The target is a PPPDE domain-containing protein from Hyphomicrobiales.

Target sequence: MAAALNSAGKGQHHTSRREADQRAGQYFVEFRSRYALSYGHTFLVHGRLNARGEVGQVTADQVAGLHPAGEGPQLWSVGHVVPVPSETGPSDGDLEDEYISARFRVVMDEAQYRRVAAYIRDKQETSPMWHAVLNNCNRWVGEVAQFMGLEAPSNTLLYPADYIASLRALNNGKVKEVEFTSDRVQ

Starting binder, the first parent: RRRRLLRRLKEIHGRRRRFEQLLMEDVKELKERGEEVTISELFRLGISQIPSLPPDFENFDPDDPDDVEDFFFYFYNIFISFLRFVLRYLLYQ

Here is the predicted structure of the unmutated complex.
Amino acid sequence: MAAALNSAGKGQHHTSRREADQRAGQYFVEFRSRYALSYGHTFLVHGRLNARGEVGQVTADQVAGLHPAGEGPQLWSVGHVVPVPSETGPSDGDLEDEYISARFRVVMDEAQYRRVAAYIRDKQETSPMWHAVLNNCNRWVGEVAQFMGLEAPSNTLLYPADYIASLRALNNGKVKEVEFTSDRVQ
Amino acid sequence: RRRRLLRRLKEIHGRRRRFEQLLMEDVKELKERGEEVTISELFRLGISQIPSLPPDFENFDPDDPDDVEDFFFYFYNIFISFLRFVLRYLLYQ
């Protein structure tokens, strides 16, 4: 078993822990899709990696994405025809790990994160309307990805899980962390 | 209730994906014959490929509010997904 880093070349049982420790204090943006009405929802979570170098428990203030306002399907339905009022915080299911259908994590330092987090906050404050075609959850997330220097899929009508998978594929080899969930849709 | 919802969503997403695969196979066959794929033809093909209802609808109880909710949840999700498929096909084929 190979040691990965500095104390590197030492004990094999410490490799994973040392990698996690080296990511402690680092930051992330993780693009996600979840199971939802009717074809899913695309959003992102962001924050600081925990002491184990993991995303950890996500809280509401760490969630950003564009979705129709309200609790029911009414504005979502109407928003397929005309723009409707939006919300940019968490929607129902965004905080439940079991609902994740795909994810793509980008790890960064504090300076990079502060720029991205400021962009996300500003985008949340300047996104009053949702439209299933013209300004949907995929487009919103793709614009954040582009701000980060990533390539975003041009087809924003892909189902959310396919959009996240495509985003990951377009950027494979440009950023470190790619993760597939075991709950990918067949 | 949350786990039942999750299982239902996963089933709907899987059936939607199979439905789209079959529909695109039909579209490909039409194109290979030199036929035009119009909006009318997409709807006709979609109707012919409507996924079967989940087995638990065979024991549907109209007096059970959960069964009624599941029925409309299933129908609503399939219909909306089909409309999005048609739009995506027209814009990005």
């Amino acid at each position: 078993m190979a040691a990965a880093l500095n104390s590197a070349g030492k004990g094999q049982h410490h490799t994973s822990r040392r990698e996690a420790d080296q990511r402690a204090g680092q930051y992330f943006v993780e693009f996600r899709s979840r199971y939802a009405l009717s074809y899913g929802h695309t959003f992102l979570v962001h924050g600081r990696l925990n002491a184990r170098g993991e995303v950890g428990q996500v809280t509401a203030d760490q969630v950003a994405g564009l979705h129709p306002a309200g609790e029911g399907p009414q504005l979502w339905s109407v928003g397929h025809v005309v723009p409707v009022p939006s919300e940019t915080g968490p929607s129902d299911g965004d905080l439940e790990d079991e609902y994740i259908s795909a994810r793509f994590r980008v790890v960064m330092d504090e300076a990079q994160y502060r720029r991205v987090a400021a962009y996300i906050r500003d985008k949340q404050e300047t996104s009053p309307m949702w439209h299933a075609v013209l300004n949907n959850c995929n487009r919103w997330v793709g614009e954040v990805a582009q701000f980060m220097g990533l390539e975003a899929p041009s087809n924003t009508l892909l189902y959310p899980a396919d959009y996240i998978a495509s985003l990951r594929a377009l950027n494979n080899g440009k950023v470190k962390e790619v993760e597939f969930t075991s709950d990918r849709v067949q | 209730r949350r786990r039942r919802l999750l299982r239902r969503l996963k089933e709907i997403h899987g059936r939607r994906r199979r439905f789209e695969q079959l529909l695109m196979e039909d579209v490909k066959e039409l194109k290979e014959r030199g036929e035009e794929v119009t909006i009318s033809e997409l709807f006709r093909l979609g109707i012919s490929q409507i996924p079967s209802l989940p087995p638990d609808f065979e024991n549907f109880d109209p007096d059970d509010p959960d069964d009624v909710e599941d029925f409309f949840f299933y129908f609503y999700n399939i219909f909306i997904s089909f409309l999005r498929f048609v739009l995506r096909y027209l814009l990005y084929q």

None of these binders has been made or assayed; all structures and outcomes are computed predictions.

How is the bound state affected by editing the binder from R to W at position 16, N to L at position 77 and Y to N at position 92?

Result: Its predicted stability is about the same, and the parent stays. In binder helix 1, W16 still lies against target Y159 and adds a hydrogen bond to it. In helix 3, L77 trades target S38 for W76, while N92 lets go of target N155 and L157. Gains and losses may cancel.

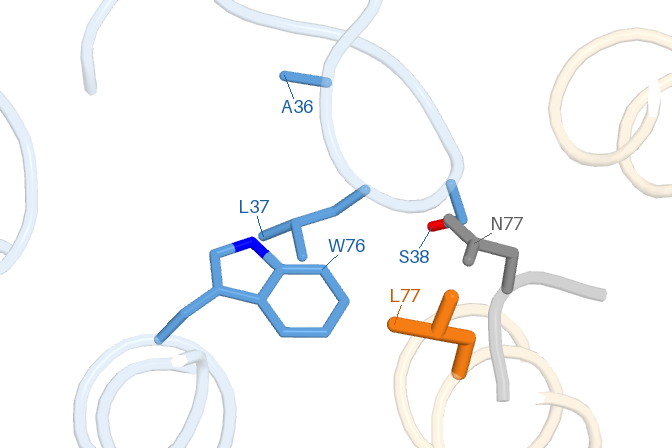
N to L at position 77 near target A36, L37, S38 and W76, with the old side chain gray, the new one orange and target residues blue. Here and below, any dashes link polar atoms that lie close in one sampled model; the description keeps to bonds found in a majority of the models.

Is a variant with only N to Y at position 77 a tighter or a looser binder than the parent?

Result: Neither; predicted affinity is similar, and the edit is not kept. The ring retains target L37 and S38 and reaches W76, but the hydrogen bond to S38 disappears, perhaps an even exchange.

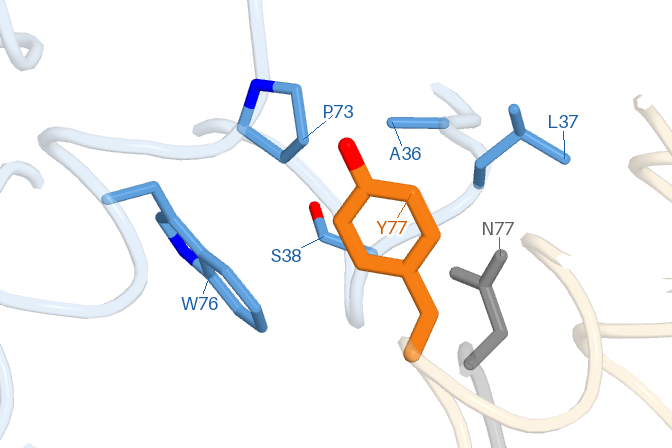
N to Y at position 77 near target L37, S38 and W76.

Is it true that R to L at position 88 leaves binding unaffected?

Result: No, predicted binding drops, so the parent stays. From helix 3, arginine spans target loop residues L157, L158 and Y159, whereas leucine meets only L157. Reach appears to matter here, even on a hydrophobic surface.

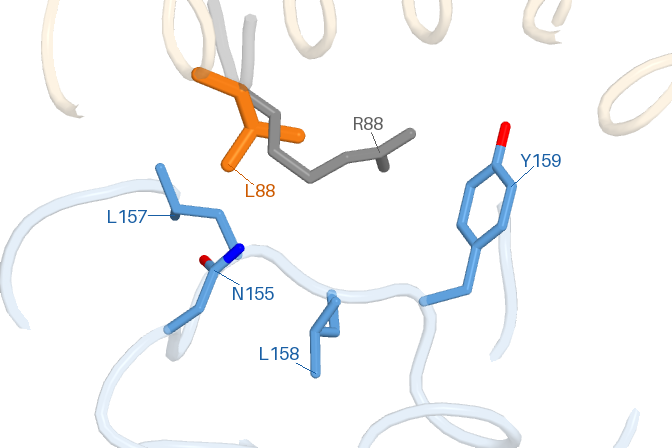
R to L at position 88 near target L157, L158 and Y159.

Compared with the parent, does binding improve with R to F at position 2, K to W at position 10 and R to D at position 17?

Result: No, predicted binding declines sharply, and the edits are discarded. In the parent's helix 1, R2 forms salt bridges with target D92 and E96, K10 rests on target Y35, and R17 pairs with target D162. Losing those charge pairs is a plausible cause, but the variant cannot be placed reliably on the target, so its contacts are unknown.

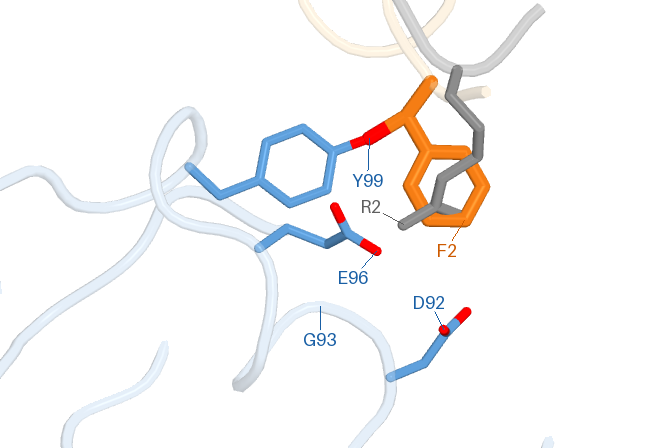
R to F at position 2 near target D92, E96 and Y99.

Would N to Y at position 77 together with I to F at position 80 help or hurt the interaction?

Result: Help, by prediction, and this variant becomes the parent. Binder Y77 again reaches target W76. Nearby in helix 3, F80 keeps target W76 and H80, exchanges S38 for S77, and gains a backbone hydrogen bond with Y39. Since Y77 alone makes little difference, F80 seems responsible, by itself or with Y77, perhaps because its ring suits this aromatic patch.

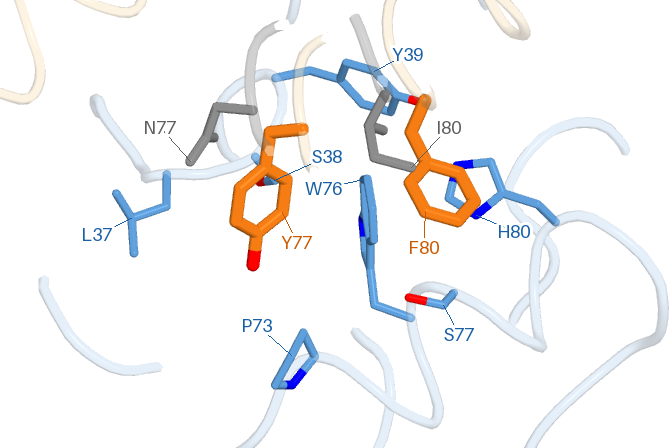
I to F at position 80 and N to Y at position 77 near target L37, S38, W76, S77 and H80.

True or false: the variant with L to A at position 9 binds less tightly than the parent.

Result: False; it is predicted to bind more tightly and becomes the parent. Alanine keeps target Y35 and A36 but gives up L37 and Y99. Binder L5 now meets target L37, and binder L6 gains a backbone hydrogen bond with target Y99. A smaller side chain may let helix 1 settle better.

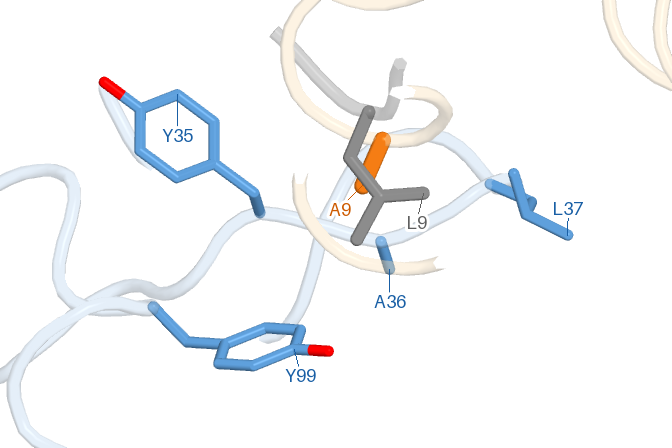
L to A at position 9 near target Y35, A36, L37 and Y99.

What happens to the bound state with A to G at position 9, K to Q at position 10 and R to H at position 84?

Result: It is predicted to be greatly destabilised, and the parent stays. Binder G9 only grazes the target, while Q10 retains target Y35. In helix 3, R84 hydrogen bonds to the backbone of target T156, L157 and L158; the shorter histidine keeps only the bond to L157. Glycine may also loosen helix 1, so the blame cannot be assigned.

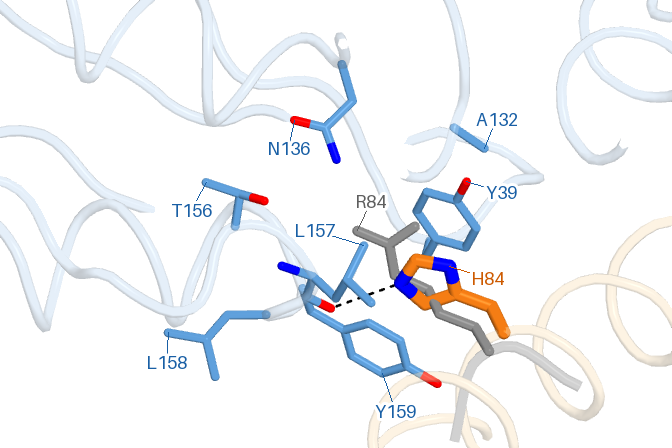
R to H at position 84 near target Y39, T156, L157, L158 and Y159.

Does K to V at position 10 give a tighter or a looser binder than the parent?

Result: Looser, as modelled, so lysine stays. Both side chains lie against target Y35, and the contacts do not explain the decline. Valine's poor helix propensity is one possibility.

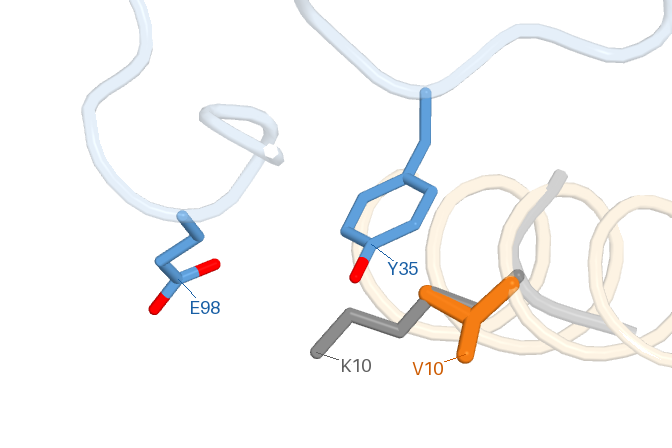
K to V at position 10 near target Y35 and E98.

Is binding unaffected by R to H at position 2, Y to L at position 76 and R to W at position 88?

Result: No, predicted binding falls steeply, and none is kept. Binder H2 loses the salt bridges to target D92 and E96. In helix 3, L76 gives up packing against target P73 and W76 and the hydrogen bond to S77. Binder W88 still touches target L157 but loses the bond to its backbone, along with contact to N155 and L158. Any of these could contribute.

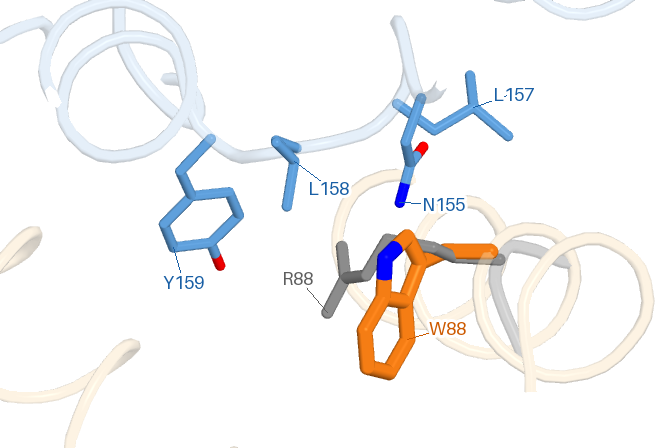
R to W at position 88 near target N155, L157 and L158.

Does R to M at position 1 improve on the parent's binding?

Result: No, computed binding declines, and arginine stays. At the binder's tip, R1 has no lasting contact, and methionine only brushes target L37 and D92. The cost may be indirect, since neighbouring binder R2 loses its salt bridge to target E96.

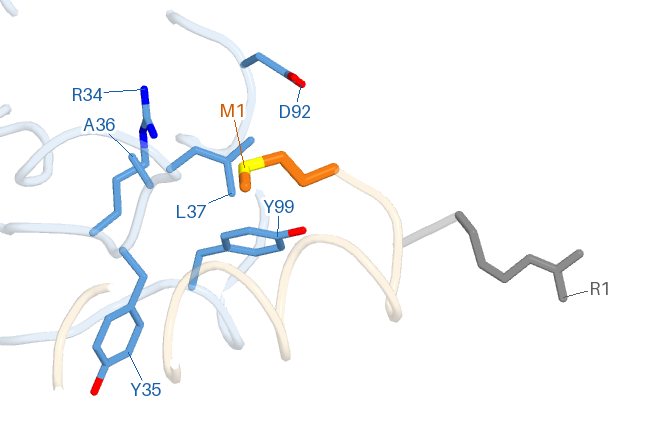
R to M at position 1 near target L37, D92 and Y99, with the old binder laid onto the new pose.

Would L to I at position 5 help or hurt the interaction?

Result: Hurt, according to the prediction, so leucine stays. From helix 1, L5 sits against target L37 and Y99, which isoleucine scarcely reaches, and binder L6 loses its backbone hydrogen bond with target Y99. Branching nearer the backbone probably fits less well.

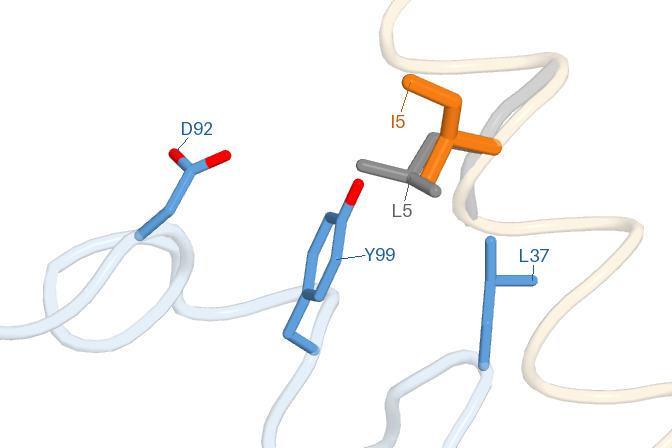
L to I at position 5 near target L37, D92 and Y99.

True or false: the variant with E to S at position 20 binds less tightly than the parent.

Result: True; predicted binding is far weaker, and the parent stays. In helix 1, glutamate both lies against target Y159 and hydrogen bonds to it. Serine makes only glancing contact and seems too short for either role.

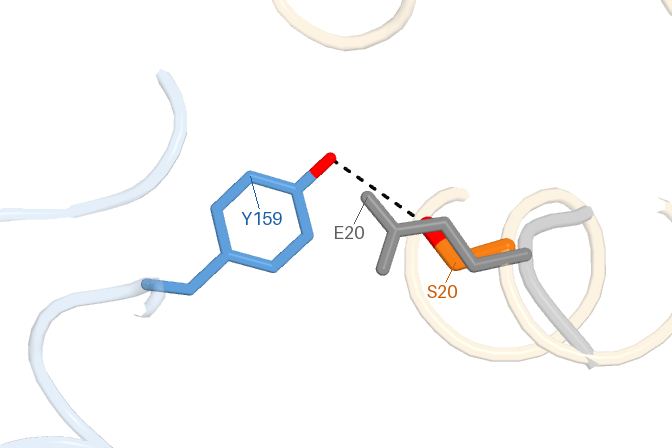
E to S at position 20 near target Y159.

How would you characterise the bound state after H to D at position 13, E to D at position 20 and L to I at position 91?

Result: It is predicted to be stabilised, and this variant becomes the parent. In helix 1, D13 keeps contact with target Y35, and D20 preserves the packing and hydrogen bond with target Y159. In helix 3, I91 remains marginal, skimming target V133 and L157. Binder L6 gains target Y35, while binder L87 loses target V133 and L157. These shifts do not clearly explain the gain, and no single edit can be credited.

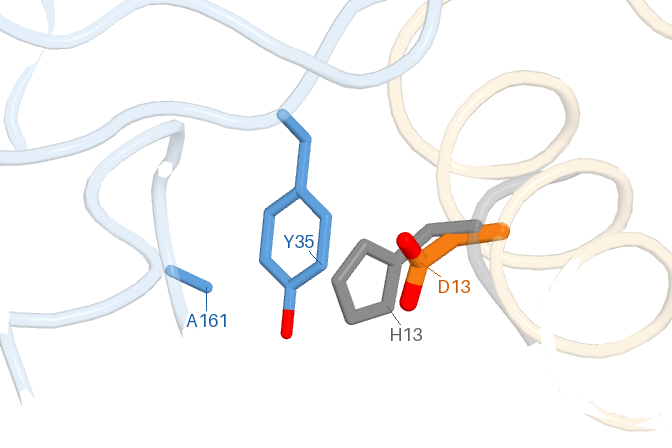
H to D at position 13 near target Y35 and A161.

Is binding tighter or looser with R to Q at position 16, F to P at position 80 and R to E at position 88?

Result: Much looser, by prediction, and the parent stays. Binder Q16 trades hydrogen bonds to the backbone of target L37 and S38 for bonds with Y39 and Y159. Binder E88 bonds to target N155 but loses L158 and the bond to the L157 backbone. Binder P80 keeps the same target neighbours, yet proline may distort helix 3. These effects cannot be separated.

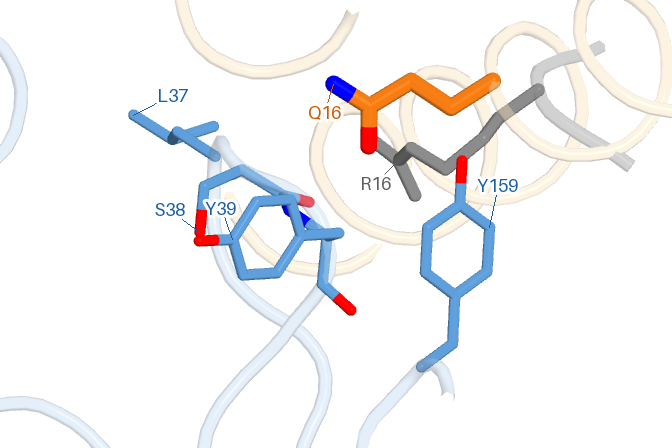
R to Q at position 16 near target L37, S38, Y39 and Y159.

Is it true that R to M at position 1 with Y to L at position 76 leaves binding unaffected?

Result: No, predicted binding drops greatly, and neither is kept. Binder M1 finds no stable partner. Binder L76 retains target P73 but loses W76 and the hydrogen bond to S77. Losing the ring and hydroxyl probably matters, though M1 alone is also unfavourable in an earlier parent.

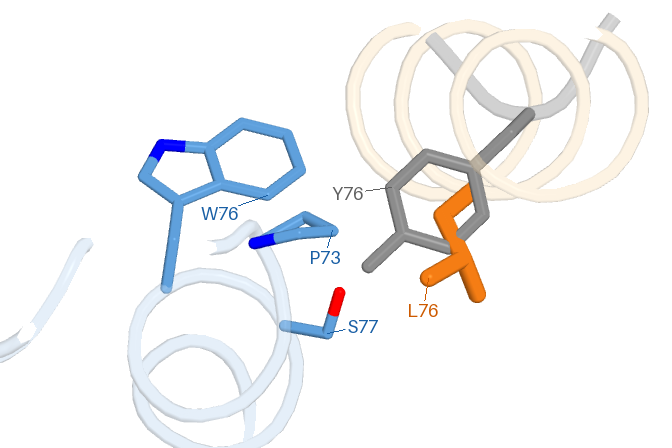
Y to L at position 76 near target P73, W76 and S77.

The best design overall carries A9, D13, D20, Y77, F80 and I91, and is predicted to bind far better than the starting binder.

Final sequence: RRRRLLRRAKEIDGRRRRFDQLLMEDVKELKERGEEVTISELFRLGISQIPSLPPDFENFDPDDPDDVEDFFFYFYYIFFSFLRFVLRYLIYQ

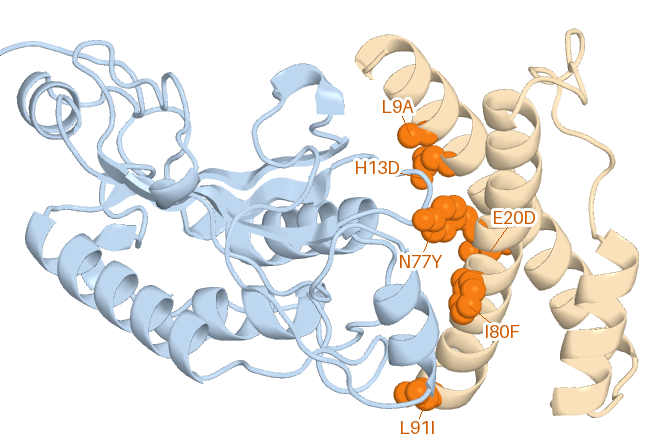
The final complex, with the target pale blue, the binder pale orange and side chains that differ from the start as orange spheres.

Along binder helix 1, the predictions favour R2 facing target D92 and E96, and R17 facing target D162. Around target Y35 to S38, they favour leucine at binder positions 5 and 6, a small alanine at 9, lysine at 10 and arginine at 16. At binder position 20, either acidic side chain can hydrogen bond to target Y159.

Along binder helix 3, they favour aromatic Y76, Y77 and F80 around target W76, and long arginines at 84 and 88 that bond to the backbone of the target's L157 loop.

They disfavour methionine at binder position 1, isoleucine at 5, valine at 10, serine at 20 and leucine at 88. Combined edits also suggest, less certainly, avoiding glycine or proline within the helices, leucine at 76, and removal of the interface arginines.